Much of this site on the DUF2218 domain-containing protein from Maritalea is made of beta strands, where aromatic and aliphatic side chains lie among charged and amide groups. A binder has to cover the greasy patches while leaving their polar neighbours with partners, either its own atoms or water.

The target sequence was: MKRSTAIFKTEKGERYLGQLVKHFAHKIDAAYEGDKGYIKFEFGTVNLNADHQGLNMLIDALDQEALDRTKKVTENHLVRFAFREELESLDWEDFSFNA

The starting binder, a nanobody of 116 residues, was: QVQLQESGGGLVQAGGSLRLSCVASGRPISKDVMVWFRQAPGKERKFVAAILMRRKNYAESVKGRFTISRDNAKNTVHLQMNSLKPEDTAVYYCHSFRSGMVWSYWGKGTQVTVSS

A model of the two together, with the target as the first chain:
């Protein structure tokens, strides 16, 4: 399993969480409850948590290609939704365990 | 529903040590990926260390100084922080997730301040 994390620093974390989940929920398994959410893409899962620091994102994917695809789709939509905050990209931080 | 509570933060001089604890409730954490993150004021949240079963991973900036461990009997994860530096100053957050599950959980954080 390949994993990565990022935070979008914002005071509107819960708003973006809901917007992101609602965008995908018509097509795939995605849901949110208050300040927590998830999006279960075919290629990877995004866990979403909003707090006072912003919107925390964690990706759990099967391999590197799936991880990169999940990063791109998540980042691209968030950048589009957060255009007024001038978000250009996320700083993804990868981590994994040895078998 | 999992709840995480961090403790053990505080003010310490450079070169000192602290031991953080993260107590979980709601389910056993023995099969969870448990992660410590930290966030300095005005900065992005950064990975520090993770544990899954007996496997551990550390950010390069903390290798050899920090040790993550888990006590399944107390449903607790620890972060032993040695040789602390001013750049280690941050709020430290505990995070819990499990592959195949869709929810993950964050603690509220504990402040660590390292003075010169």
């Amino acid at each position: 399993m390949k994993r990565s994390t990022a935070i979008f620093k914002t005071e509107k974390g819960e708003r973006y969480l809901g917007q992101l989940v609602k965008h995908f929920a018509h097509k795939i398994d995605a849901a949110y409850e208050g300040d927590k959410g998830y999006i279960k893409f075919e290629f990877g899962t995004v866990n979403l948590n909003a707090d006072h620091q912003g919107l925390n994102m964690l990706i759990d994917a099967l391999d590197q290609e799936a991880l990169d695809r999940t990063k791109k789709v998540t980042e691209n939509h968030l950048v589009r939704f957060a255009f007024r905050e001038e978000l250009e990209s996320l700083d993804w931080e990868d981590f994994s365990f040895n078998a | 529903q999992v709840q995480l509570q961090e403790s053990g933060g505080g003010l310490v001089q450079a070169g000192g040590s602290l031991r953080l604890s993260c107590v979980a409730s709601g389910r056993p954490i023995s099969k969870d990926v448990m992660v410590w993150f930290r966030q300095a004021p005005g900065k992005e949240r950064k990975f520090v260390a993770a544990i899954l079963m007996r496997r551990k991973n550390y950010a390069e900036s903390v290798k050899g100084r920090f040790t993550i461990s888990r006590d399944n009997a107390k449903n607790t994860v620890h972060l032993q922080m040695n040789s602390l530096k001013p750049e280690d100053t941050a709020v430290y957050y505990c995070h819990s997730f499990r592959s195949g599950m869709v929810w993950s959980y964050w603690g509220k954080g504990t402040q660590v301040t390292v003075s010169s």

Residues are numbered sequentially along each chain, without an antibody numbering scheme. All structures, and whether each change helped or hurt binding, were predicted by computation and never checked by experiment. Each variant was compared with the parent sequence, meaning the leading design at that point.

The first variant combined V102L and S104N in CDR3. Val102 had rested against the target's Tyr38 and made a backbone hydrogen bond to its Asn47, while Ser104 touched that asparagine and hydrogen-bonded to the target's Asn49. The pair ranked better and entered the parent sequence. Leu102 spread across the target's Tyr32, Gly37 and Tyr38, and Asn104 kept the Asn49 bond while adding bonds involving the target's Lys36 and Leu48. Wider nonpolar coverage and extra hydrogen bonding are both plausible causes, and neither mutation was tried alone.

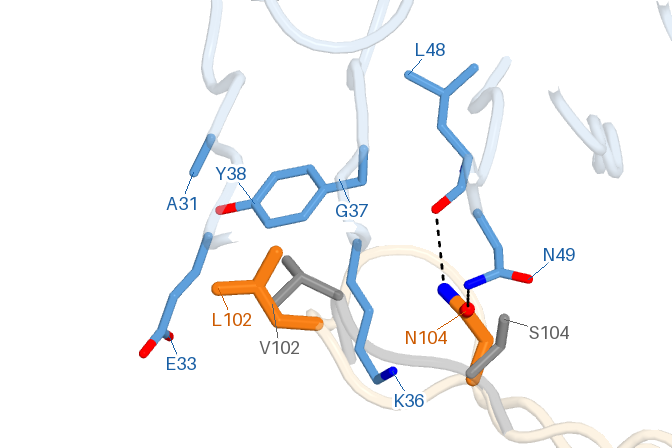
V102L and S104N near the target's Lys36, Tyr38 and Asn49, with the old binder laid onto the new pose, old side chains in gray, new ones in orange and target residues in blue. Each close-up shows one of several predicted models, with close polar atoms joined by dashes; a bond that most other predictions lack is treated as absent in the text.

L52E put a negative charge in CDR2, where the leucine had leaned on the target's Phe97. It was predicted to improve binding and was kept. Glu52 formed a salt bridge with the target's Arg3, suggesting that charge pairing was worth more at this edge of the aromatic patch than a purely greasy contact.

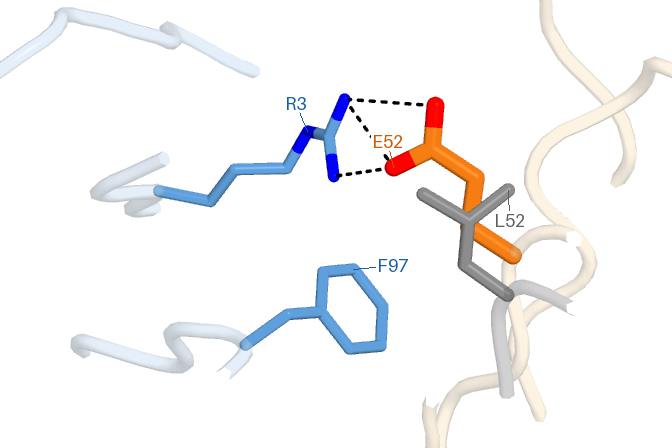
L52E with the target's Arg3 and Phe97.

Also in CDR2, K56R replaced a lysine that only grazed the target's Phe97. The variant ranked about level and was not adopted. The arginine found no lasting partner, so one peripheral positive charge seemed as good as another.

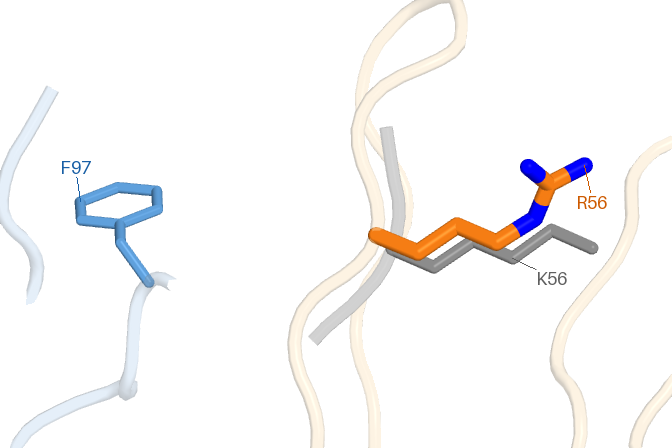
K56R beside the target's Phe97.

L102K and N104Y were made together. Leu102 had covered the target's Tyr32 and Lys36 through Tyr38, and Asn104 had contacted its Lys36 and Asn49. This variant came out far behind in the prediction and was dropped. Lys102 gained a salt bridge to the target's Asp29 but retained only Tyr38 from the old patch, while Tyr104 lay against the target's Asn47 and Leu58. The new ion pair apparently could not pay for the rearranged contacts, though the blame cannot be divided between the mutations.

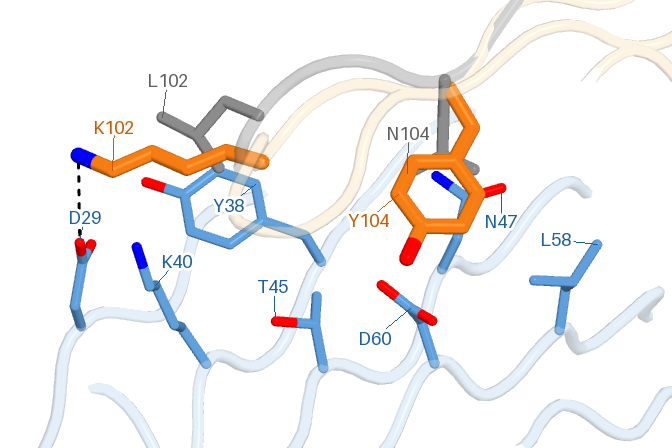
L102K and N104Y near the target's Asp29, Tyr38, Asn47 and Leu58, with the old binder laid onto the new pose.

N57A shortened a CDR2 residue that had touched the target's Phe95, Ser96 and Phe97 and hydrogen-bonded to the serine's backbone. It outperformed the parent sequence in silico and was carried forward. Ala57 gave up the hydrogen bond but still met both rings. A methyl group probably suited this spot because it could sit against the phenylalanines without pulling an amide out of water.

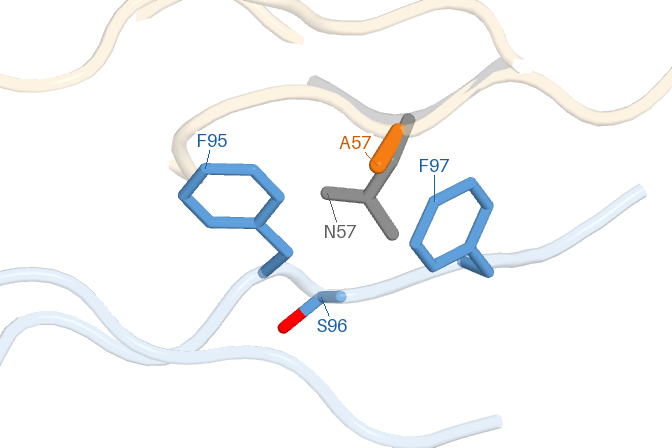
N57A with the target's Phe95, Ser96 and Phe97.

In CDR3, M101K changed a methionine that merely brushed the target's Tyr38 and Asn47. Predicted binding was essentially unchanged, so methionine stayed. The lysine was just as loosely engaged, as would fit a side chain facing mostly solvent.

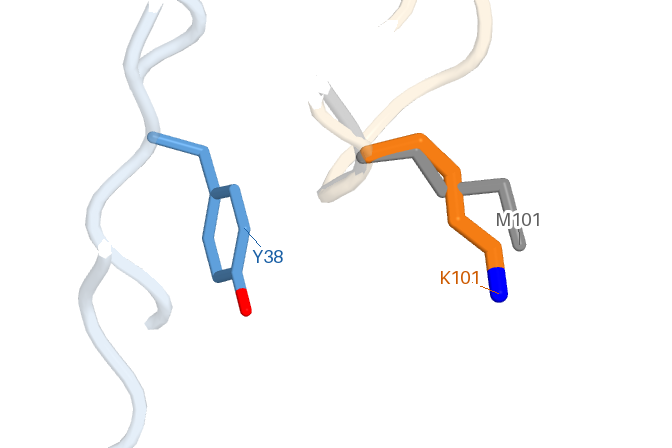
M101K near the target's Tyr38.

Y58R altered a CDR2 tyrosine that had no consistent contact with the target. The prediction scarcely moved, and the mutation was left out. Arginine did not reach the target either, which likely explains the indifference.

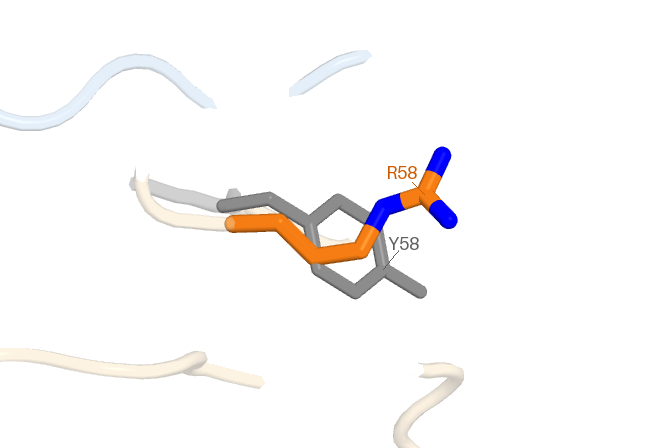
Y58R, with no target residue close enough to be drawn.

F97Y added a hydroxyl to the binder's own Phe97, a CDR3 ring lying against the target's Asn47 and Leu58. This mutation was expected to help and joined the parent sequence. Tyr97 preserved those contacts and hydrogen-bonded to the target's Arg3. The benefit seemed to come from gaining a polar partner without surrendering the ring's nonpolar surface.

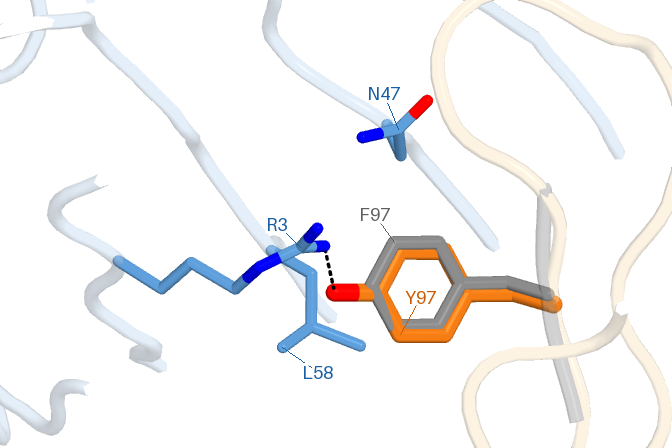
F97Y with the target's Arg3, Asn47 and Leu58.

N104Q lengthened the amide side chain at a position hydrogen-bonded to the target's Lys36, Leu48 and Asn49. The two designs ranked much alike, and asparagine was retained. Gln104 traded that network for a bond to the backbone of the target's Gly37. The contacts do not explain why this cost so little, but the exact asparagine network was apparently dispensable.

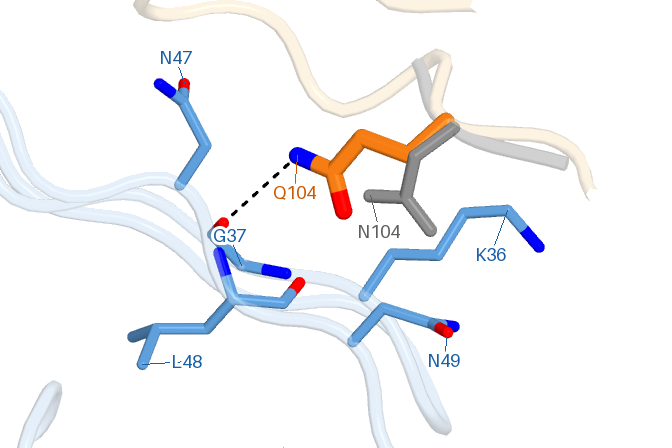
N104Q among the target's Lys36, Gly37, Leu48 and Asn49.

S99V removed a CDR3 hydroxyl from a residue hydrogen-bonded to the target's Asn47 and Asp60. It came out even in the prediction and was not kept. Val99 nestled against the target's Thr45 and Asp60, and the backbones of the binder's Arg98 and Met101 picked up bonds to Asn47, perhaps compensating for the loss.

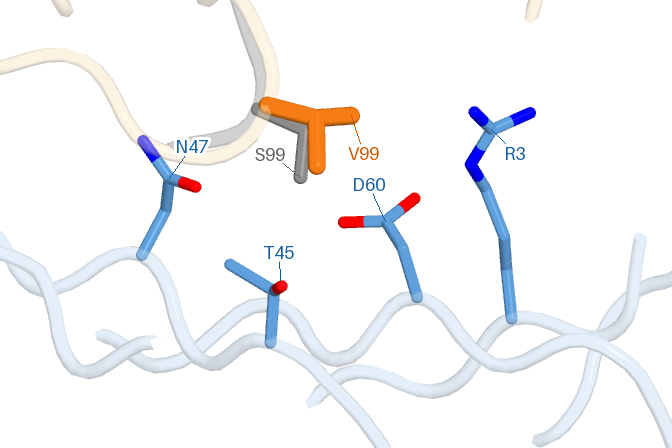
S99V with the target's Thr45, Asn47 and Asp60.

K56T returned to the CDR2 lysine, whose backbone by now hydrogen-bonded to that of the target's Asn98. No real change in binding was predicted, and lysine remained. Threonine made the same bond, which makes sense for an interaction that uses no side-chain atoms.

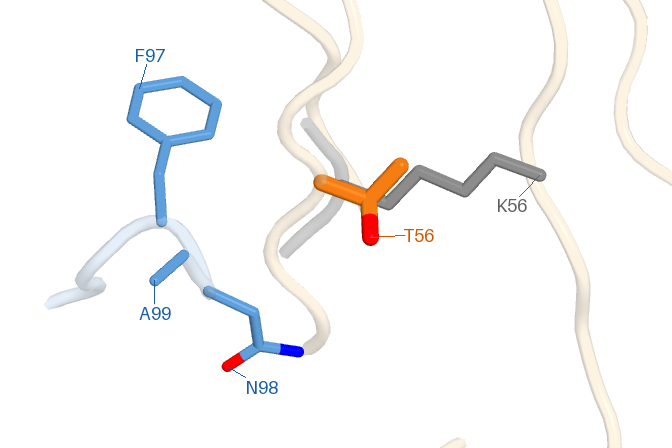
K56T near the target's Phe97, Asn98 and Ala99.

S99Y placed an aromatic ring where serine had been bonding to the target's Asn47 and Asp60. The variant ranked worse and was set aside. Tyr99 touched the target's Met1, Thr45 and Asp60, while the binder's Leu102 and Asn104 each lost a contact. Since valine had been tolerated, bulk was a likelier problem than the loss of serine's hydrogen bonds.

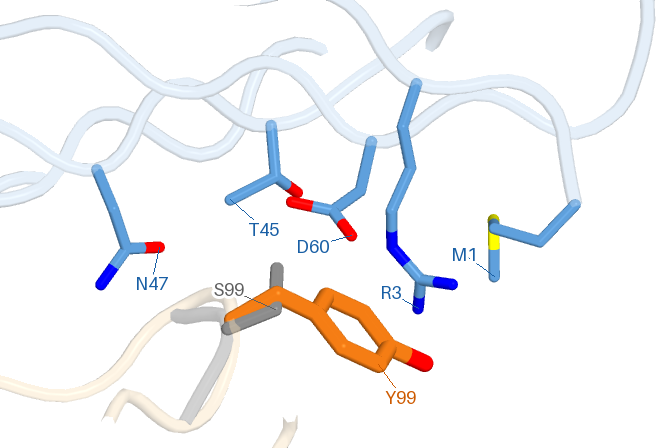
S99Y with the target's Met1, Thr45, Asn47 and Asp60.

G100T gave a side chain to a CDR3 glycine whose backbone hydrogen-bonded to the target's Asn47. It was predicted to impair binding, so glycine stayed. Thr100 kept the bond and reached the target's Lys40 and Thr45, but the binder's Ser99 lost its own bond to Asn47. The loop may have needed glycine's freedom to adopt backbone angles that other residues find costly.

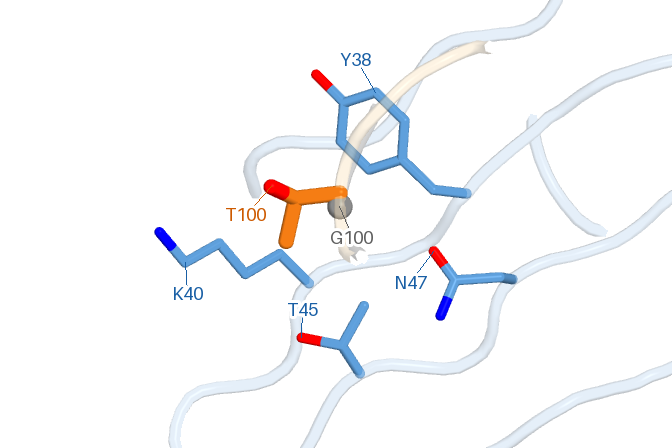
G100T with the target's Lys40, Thr45 and Asn47.

A57F enlarged the alanine sitting against the target's Phe95 and Phe97. It underperformed in silico and was discarded. The ring touched both phenylalanines and the serine between them, but the binder's Ala50 and Glu52 lost contact with the target's Phe97. With alanine ahead of both asparagine and phenylalanine, this position appeared to have little spare room.

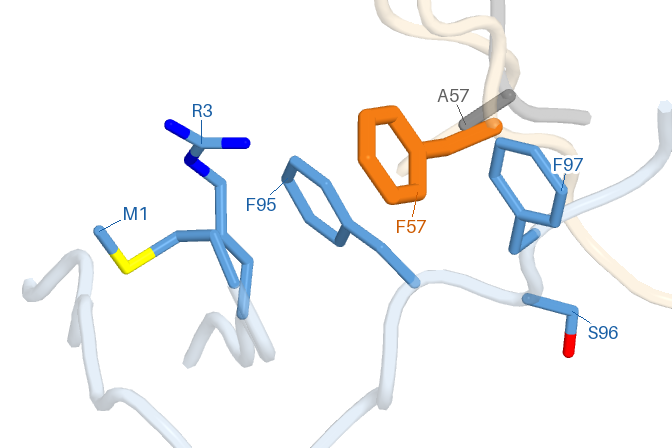
A57F with the target's Phe95, Ser96 and Phe97.

V33Y in CDR1 was paired with G100E. Val33 had only skimmed the target's Arg3 and Phe97, and Gly100 had its backbone bond to the target's Asn47. The combination ranked far worse and was rejected. Tyr33 hydrogen-bonded to Arg3, and Glu100 made a salt bridge to the target's Lys40 and a hydrogen bond to its Thr45. These attractive contacts do not explain the result. Losing glycine may have contributed, but the tyrosine's share is unknown.

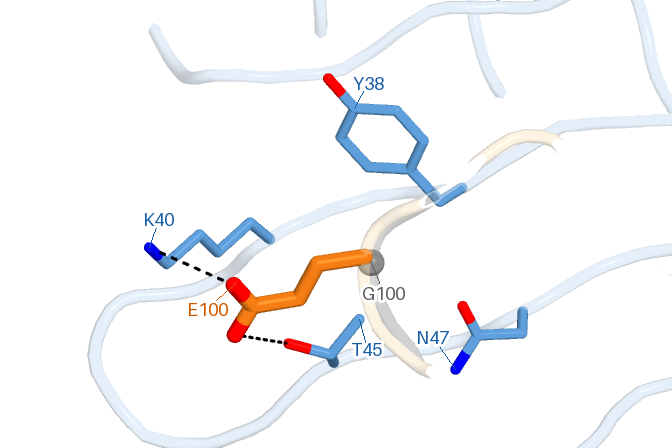
G100E with the target's Lys40, Thr45 and Asn47.

G100L put a nonpolar side chain on the same glycine, the one bonded to the target's Asn47. This mutation was expected to hurt and was not taken up. Leu100 held that bond and touched the target's Tyr38, Lys40 and Thr45, while the binder's Asn104 lost its backbone bond to the target's Lys36. Polar, charged and greasy replacements had now all appeared in lower-ranked variants, pointing to loop geometry as the likely constraint.

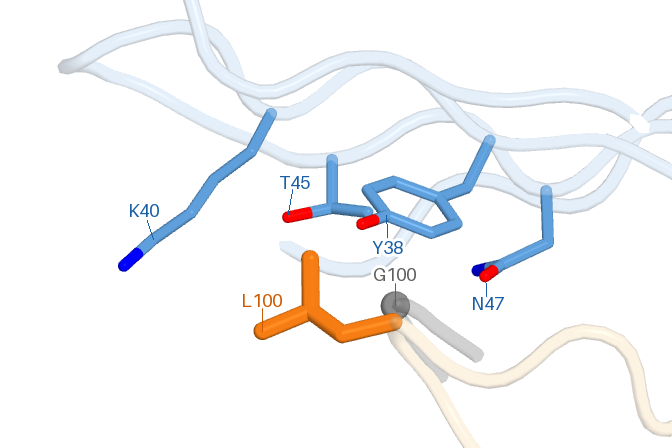
G100L with the target's Tyr38, Lys40, Thr45 and Asn47.

A50Y replaced another CDR2 alanine in contact with the target's Phe95 and Phe97. It came out behind in the prediction, leaving the parent sequence unchanged. Tyr50 met only Phe95, the binder's Glu52 and Arg55 lost Phe97, and the backbone bond to the target's Asn98 disappeared. The larger side chain probably pushed the target's tail away from CDR2.

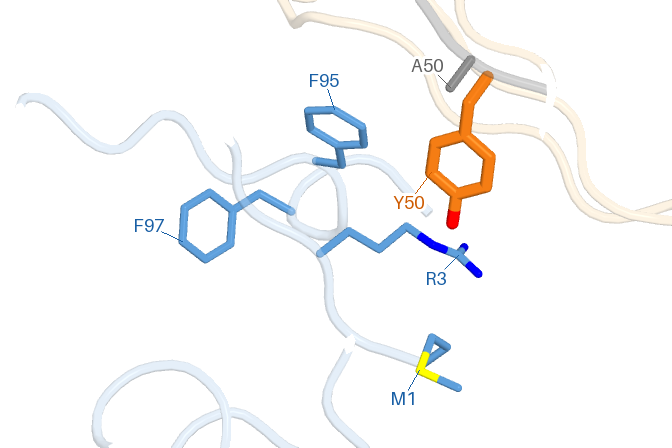
A50Y with the target's Phe95 and Phe97.

A50V was combined with Y105R in CDR3. Ala50 had touched the same target phenylalanines, and Tyr105 had lain along the target's Lys36. The variant ranked worse and was dropped. Val50 kept only Phe97, Arg105 hardly reached the target's Asp35, and the bond to the target's Asn98 was lost again. Crowding at position 50 would fit both replacements tried there, but removing Tyr105 could also have been responsible.

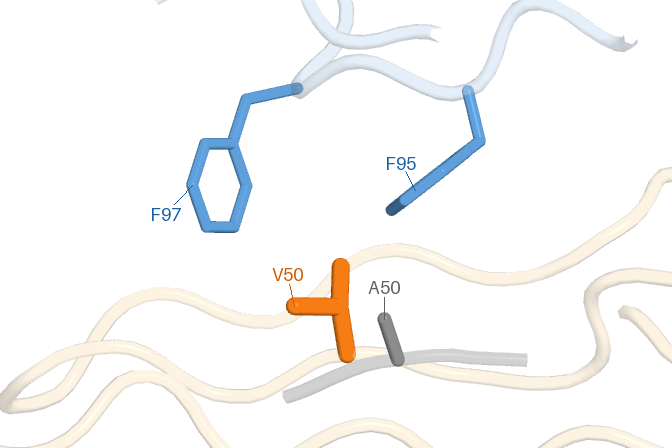
A50V with the target's Phe95 and Phe97.

The best design overall carried L52E, N57A, F97Y, V102L and S104N. It ranked far better than the starting nanobody, and its interface was modelled with confidence.

Its sequence was: QVQLQESGGGLVQAGGSLRLSCVASGRPISKDVMVWFRQAPGKERKFVAAIEMRRKAYAESVKGRFTISRDNAKNTVHLQMNSLKPEDTAVYYCHSYRSGMLWNYWGKGTQVTVSS

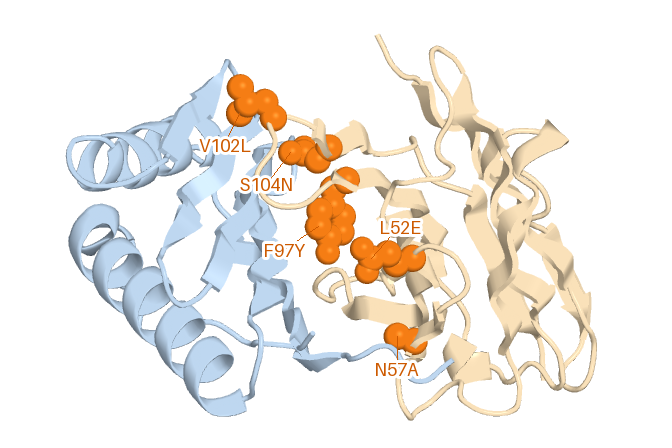
The final complex, with the target in pale blue, the binder in pale orange and side chains that differ from the start as orange spheres.

The predictions favor a binder that meets the target's Phe95 and Phe97 with small nonpolar residues, alanine at binder positions 50 and 57, and offers the target's Arg3 polar partners in Glu52 and Tyr97. In CDR3 they favor a compact residue at 99, glycine at 100, and leucine at 102 over the target's Tyr32 and Tyr38 together with an amide at 104. The unmutated framework completed the modelled interface, with Phe47 against the target's Glu93 and Phe95, and Arg45 and Lys46 paired with its Asp51 and Asp91. Binder positions 56, 58 and 101 tolerated the substitutions tried. The predictions argue against bulk at 50, 57 or 99, any side chain at 100, and trading an established nonpolar patch in CDR3 for a new salt bridge.